# Mutating an antibody Fv against riboflavin kinase

Target, riboflavin kinase from candidate-phyla bacteria: MATDMRKKFELSGKVIRGEFVGRKLGYPTINVSGHHDLPYGVYVSIVTTSKGRFRGALHFGPRGTFGGEHPVLEVHLLDFRGDLYDETVCVDVYNRLRDIQAFKDLSALKEQIEKDIEQVALADVPLQ

Starting Fv, with heavy (H:) and light (L:) chains each numbered sequentially: VH: EVQLEQSGAELMKPGASVKISCKATGYKITDGEHEWIKQRPGHSLEWIGEILEGYGITYYNEKVKGKVTFTADASSNTAYMQLSSLTSEDSAVYYCARKHGEDIYWGQGTTLTVSS VL: DIELTQSPATLSVTPGDSVSLSCRASQSVDQELHWYQQKSHESPRLLIKYATTSTSGIPSRFSGSGSGTDFTLSINSVETEDFGVYFCQQLETLTATFGGGTKLDIK

Predicted complex (target, then binder):
Amino acid sequence: MATDMRKKFELSGKVIRGEFVGRKLGYPTINVSGHHDLPYGVYVSIVTTSKGRFRGALHFGPRGTFGGEHPVLEVHLLDFRGDLYDETVCVDVYNRLRDIQAFKDLSALKEQIEKDIEQVALADVPLQ
Amino acid sequence: EVQLEQSGAELMKPGASVKISCKATGYKITDGEHEWIKQRPGHSLEWIGEILEGYGITYYNEKVKGKVTFTADASSNTAYMQLSSLTSEDSAVYYCARKHGEDIYWGQGTTLTVSS
Amino acid sequence: DIELTQSPATLSVTPGDSVSLSCRASQSVDQELHWYQQKSHESPRLLIKYATTSTSGIPSRFSGSGSGTDFTLSINSVETEDFGVYFCQQLETLTATFGGGTKLDIK
């Protein structure tokens, strides 16, 4: 399983503050601005910043399940604390974990975020 | 331009229900988050709750559980807040606000007066 | 819920004065704090986001500082259009809360 983790996309963008409700649930995100050309989904990623390289749980999809105009790329960085606001970062996107989905309540959303983070933490990706 | 246009002032009797609308222009209602805020005359702003359109999730201030319901209609590009079992404590100006990225946009407010 | 305490409740000044408005949180909100201006009969206007970042179109005389529990909105050389009420809002928790406001009055 770990030996099949492959880089699928490379992208970059300026970090703006994440607006994903996950911060209020204890999982803050960065929003990587710009036009990104990848399928919607949740991915394993590695984000290269001025403060190091970090595993990321990457979400790319429309704002809203009803087909919002501007897709949003947000990443929760594992083992990272700090602010990357206005910095340009590089993102190596690895295997897709799941599709974008709707949730019945915040508890269900939090549970899924925790599962995603666990999968990202266990992924065999090159941090160096 | 992004605009939020709220429904007009309401004069209501205690025990009734009212539905306040918030029509979005310049953005799709599903492309952001909507908050509702209450302001009684001479008082501070009180956060009522928000609707996370992308996830189909609503979250309310504990103080207003059972009194408010948020909905949204993508075809009319309009968010709604329904207040039930009105009392004089519900007399206030109600704002809708939309968060998108680092920006927040406010509606003009809807004045609700509940009087016998 | 996080309680936000704004002080002073009212501040009377002459145009040209410089002022500082305080917002203190009952527990840390990191930098998740916004400042709003509300003039009579208007909806609130976002001035400062995330404690220190000015919004587009806000005069440079407005600045924000602080993190954690102690936050300050500074206005250098108050102008007549600045009179009104100023609110802080925290967004660290699911239930966002507002401070009680500081009224900025002409002396």

All structures and binding effects described here are computed, not measured.

## Round 1: H:threonine 30 to valine and L:leucine 94 to asparagine

Owing to these mutations, the modelled complex weakens, so the starting Fv remains the working design. Beforehand, H:Thr30 rests on target Phe66, and L:Leu94 on target Lys24, Leu25 and Leu106. The variant cannot be placed reliably. Polar asparagine may suit that largely greasy patch poorly, but neither mutation is tested alone.

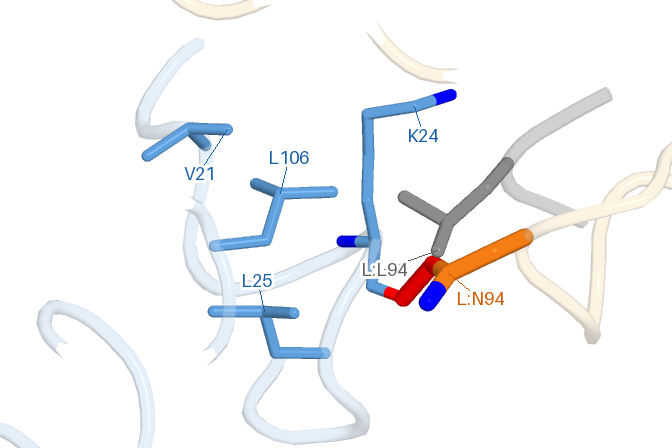
L:leucine 94 to asparagine, old side chain gray and new orange, with target Val21, Lys24, Leu25 and Leu106 in blue. Throughout, dashed lines are the polar contacts of just the one model drawn; the description keeps to bonds found in a majority of the models.

## Round 2: L:tyrosine 50 to tryptophan

Predicted affinity for this variant is essentially unaltered, and tyrosine stays. Either ring at this CDR-L2 position lies against target Arg17, so the larger one seems to add little. Elsewhere, H:Gly54 loses its backbone hydrogen bond with target Thr65.

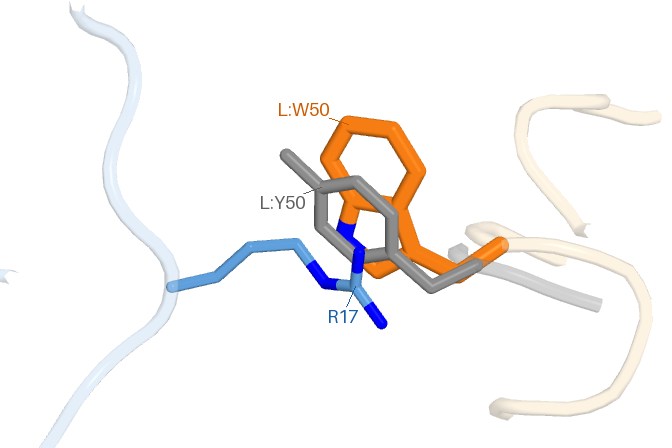
L:tyrosine 50 to tryptophan, beside target Arg17.

## Round 3: L:glutamate 32 to tyrosine

All told, this variant is predicted to bind more strongly, and it becomes the working design. In CDR-L1, a salt bridge to target Arg23 gives way to a hydrogen bond, while packing there persists. Tyrosine can offer arginine both a flat face and a polar tip.

The pose also shifts, which may contribute. H:His100 now meets target Thr65 and L:Leu91 meets target Glu19, while the heavy chain gives up contacts that include target Gly68 and Phe20.

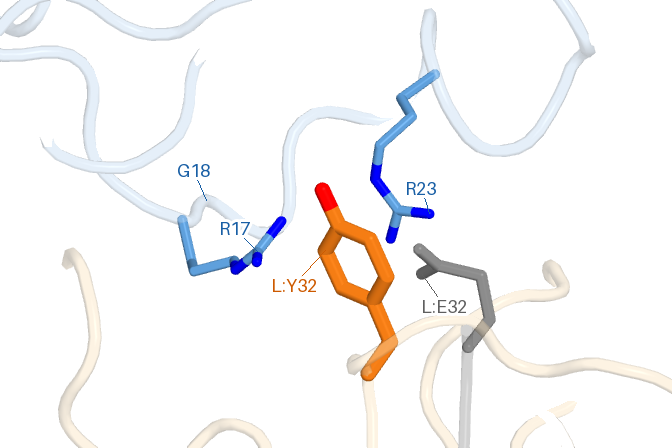
L:glutamate 32 to tyrosine, with target Arg17, Gly18 and Arg23.

## Round 4: L:threonine 53 to leucine and L:leucine 94 to tyrosine

This variant is expected to bind far less avidly than the working design and is dropped. L:Thr53 only grazes target Tyr85, whereas L:Leu94 leans on target Lys24. With both replaced, no dependable pose emerges. Suspicion again falls on L:Leu94's replacement, though the pairing prevents a verdict.

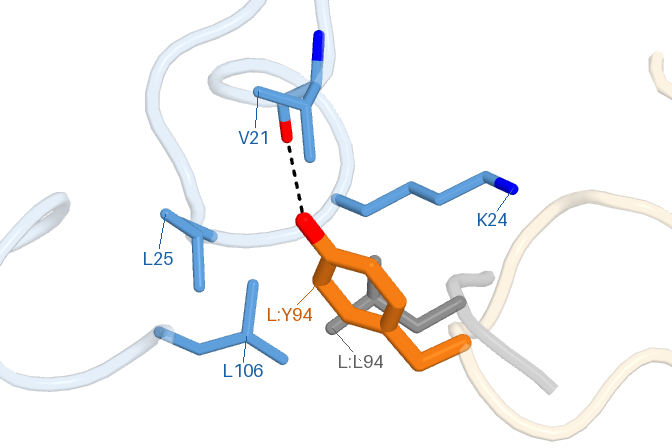
L:leucine 94 to tyrosine, with target Val21, Lys24, Leu25 and Leu106.

## Round 5: H:tyrosine 55 to phenylalanine

Next to the working design, this variant is predicted to bind about equally well, and it is not kept. The CDR-H2 ring trades target Val21 for Phe20, but retains its packing on target Phe103 and Leu109 and its backbone hydrogen bond with Phe103. The hydroxyl appears dispensable at this stage.

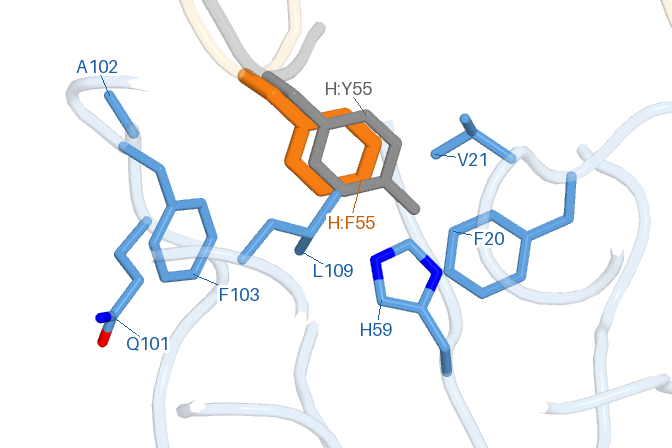
H:tyrosine 55 to phenylalanine, with target Phe20, Val21, Phe103 and Leu109.

## Round 6: H:tyrosine 55 to valine and L:leucine 91 to aspartate

With these mutations, the modelled complex holds about as before, and neither is carried forward. H:Val55 loses target Val21 but preserves the contacts with target Phe103 and Leu109, suggesting that a ring is optional. L:Asp91 keeps the backbone hydrogen bond to target Arg23 without leucine's packing on target Glu19. Polar links to target Arg17 and Arg23 vanish elsewhere, and the contacts do not explain why this costs so little.

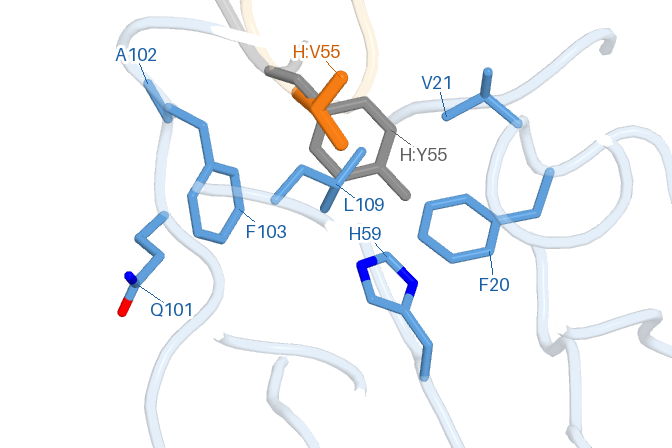
H:tyrosine 55 to valine, with target Val21, Phe103 and Leu109.

## Round 7: H:histidine 100 to aspartate and L:glutamate 92 to tryptophan

Predicted affinity for this pair is improved, and both join the working design. In CDR-H3, histidine's packing on target Gly64 and Thr65 is replaced by aspartate's faint contact with target Arg63. In CDR-L3, L:Trp92 exchanges a salt bridge with target Arg23 for packing and a backbone hydrogen bond. L:Asp30 also gains a salt bridge to target Arg17. An aromatic neighbor may again suit Arg23, but the credit belongs to the pair.

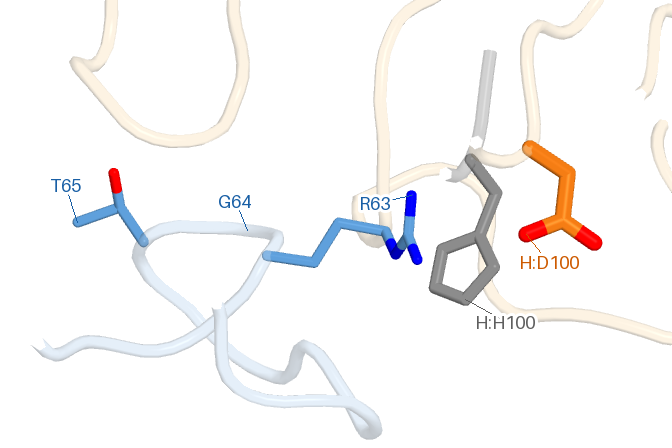
H:histidine 100 to aspartate, with target Arg63, Gly64 and Thr65.

## Round 8: L:tyrosine 32 to leucine

Overall, this variant is predicted to bind far more weakly, so tyrosine stays. The ring lies against target Arg17 and Arg23, whereas leucine yields no trustworthy pose. Hydrophobic bulk alone apparently cannot replace tyrosine's flat face and hydroxyl.

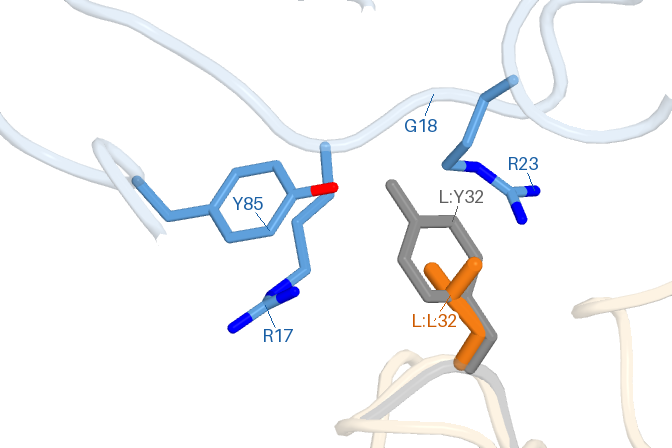
L:leucine in place of tyrosine 32, overlaid on the earlier pose, with target Arg17 and Arg23.

## Round 9: H:isoleucine 57 to histidine

This variant is expected to bind much less avidly than the working design and is discarded. H:Ile57, in CDR-H2, nestles against target Phe103, Asp105, Leu106 and Leu109. With histidine, the Fv's placement becomes uncertain, plausibly because a polar ring fits this mostly hydrophobic surface badly.

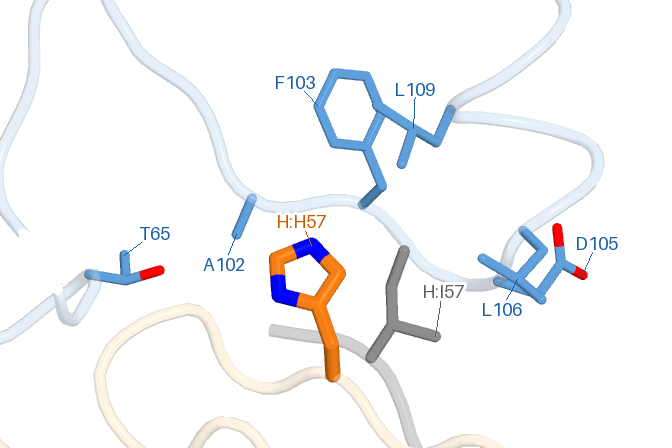
H:isoleucine 57 to histidine, overlaid on the earlier pose, with target Phe103, Asp105, Leu106 and Leu109.

## Round 10: H:glycine 54 to tyrosine and L:leucine 91 to serine

Next to the working design, this variant is computed to bind better, and both mutations are kept. Where glycine merely brushes target Arg63, H:Tyr54 spreads across target His59, Pro62, Arg63 and Ile100. L:Ser91 replaces greasy contact with target Glu19 by a hydrogen bond and retains the backbone bond to target Arg23. L:Tyr50 gains a hydrogen bond to the same glutamate. Filling empty space and satisfying a carboxylate could each help.

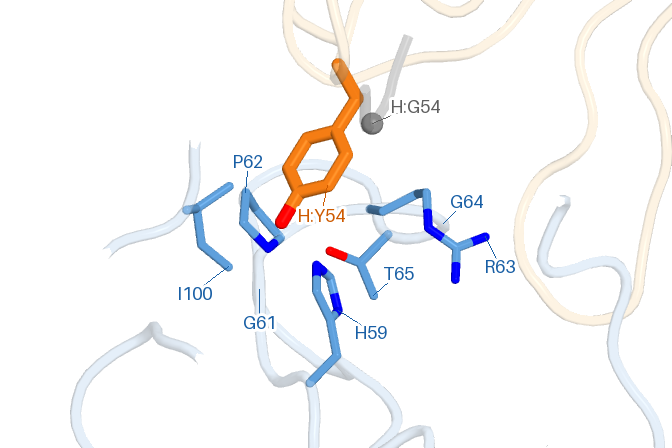
H:glycine 54 to tyrosine, with target His59, Pro62, Arg63 and Ile100.

## Round 11: L:tyrosine 32 to serine

Owing to this mutation, the modelled complex weakens sharply, and tyrosine is retained. Serine scarcely reaches target Arg23, on which the ring rests, and L:Tyr50 stops packing on target Glu19. New contacts between H:Glu102 and target Arg17 do not compensate. A hydroxyl without tyrosine's reach seems insufficient.

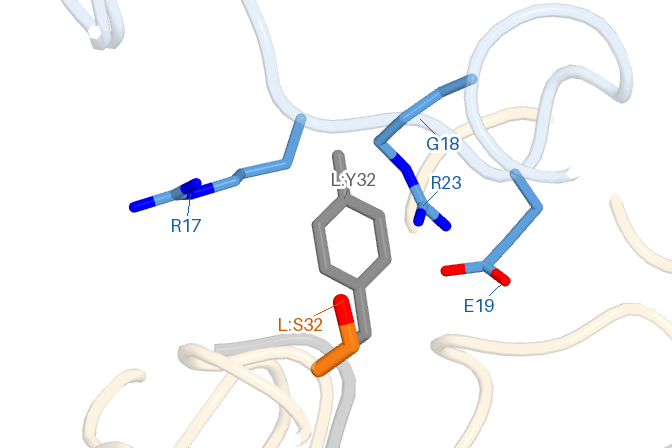
L:tyrosine 32 to serine, with target Arg17, Glu19 and Arg23.

## Round 12: H:isoleucine 57 to valine

Predicted affinity for this variant is improved, making it the working design. Valine keeps target Phe103, Asp105 and Leu106 but lets go of Leu109, and H:Glu33 loses target Arg63. The side chain remains branched and hydrophobic, but these losses do not explain the gain.

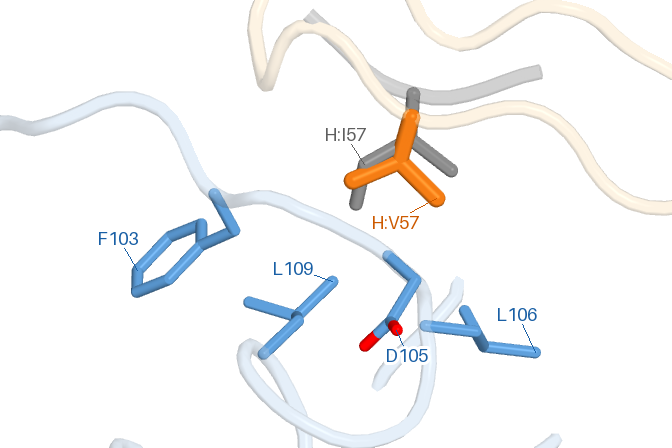
H:isoleucine 57 to valine, with target Phe103, Asp105, Leu106 and Leu109.

## Round 13: H:tyrosine 27 to leucine and H:lysine 99 to histidine

All told, this variant is predicted to bind more weakly, and it is set aside. Neither H:Tyr27 nor H:Leu27 touches the target consistently. H:Lys99 forms a salt bridge with target Glu19, whereas the shorter, mostly neutral histidine lies on target Thr65 and Phe66. Losing that charge pair is the likelier cause, though it is not isolated.

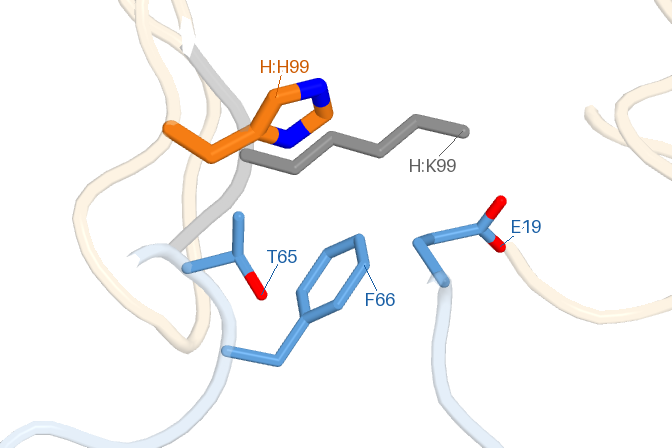
H:lysine 99 to histidine, with target Glu19, Thr65 and Phe66.

## Round 14: H:glycine 32 to alanine

This variant is expected to bind about as well as the working design and is not adopted. Neither residue makes lasting target contact from this CDR-H1 position. H:Tyr55 gains packing on target Arg63 without evident benefit.

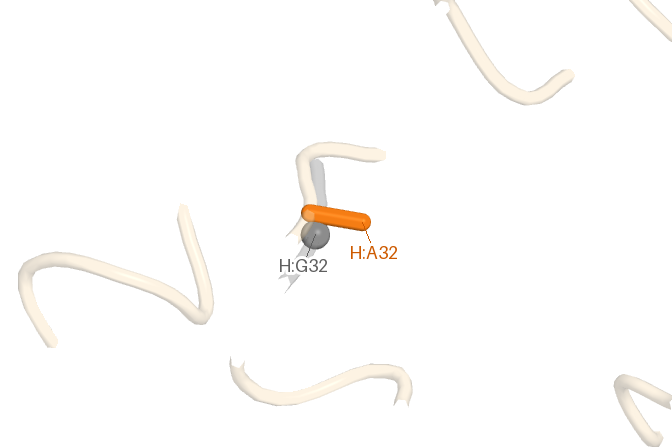
H:glycine 32 to alanine, with no target residue near enough to draw.

## What this target wants

The best design comes from round 12 and is predicted to bind far better than the starting Fv, through a confidently modelled interface. It carries H:Tyr54, H:Val57, H:Asp100, L:Tyr32, L:Ser91 and L:Trp92.

Final sequence: VH: EVQLEQSGAELMKPGASVKISCKATGYKITDGEHEWIKQRPGHSLEWIGEILEYYGVTYYNEKVKGKVTFTADASSNTAYMQLSSLTSEDSAVYYCARKDGEDIYWGQGTTLTVSS VL: DIELTQSPATLSVTPGDSVSLSCRASQSVDQYLHWYQQKSHESPRLLIKYATTSTSGIPSRFSGSGSGTDFTLSINSVETEDFGVYFCQQSWTLTATFGGGTKLDIK

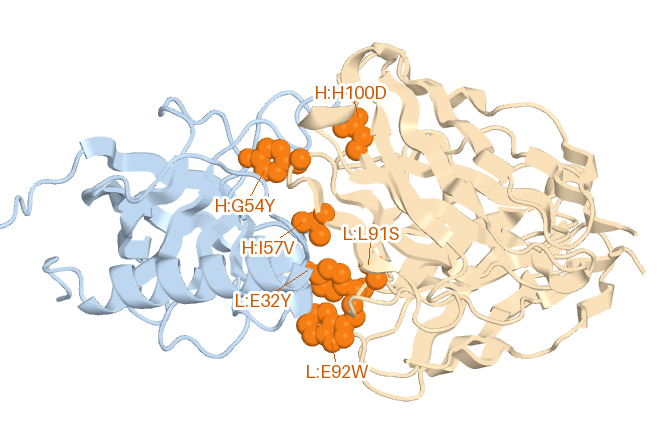
The final complex, target pale blue and binder pale orange, with mutated side chains as orange spheres.

Around target Arg17 and Arg23, the predictions favor aromatic packing, most clearly from L:Tyr32 and possibly from L:Trp92. Target Glu19 appears best served by a positive charge at H:Lys99 and hydrogen-bond donors at L:Ser91 and L:Tyr50.

Near target Leu106, they favor aliphatic side chains at H:Val57 and probably L:Leu94. H:Tyr55 bonds to target Phe103 through its backbone and tolerates the nonpolar replacements tried, while H:Tyr54 supplies a large ring beside target His59 and Pro62.

The predictions argue against leucine or serine in place of L:Tyr32 and histidine in place of H:Val57. More tentatively, since the evidence comes from paired mutations, they discourage replacing L:Leu94 or H:Lys99.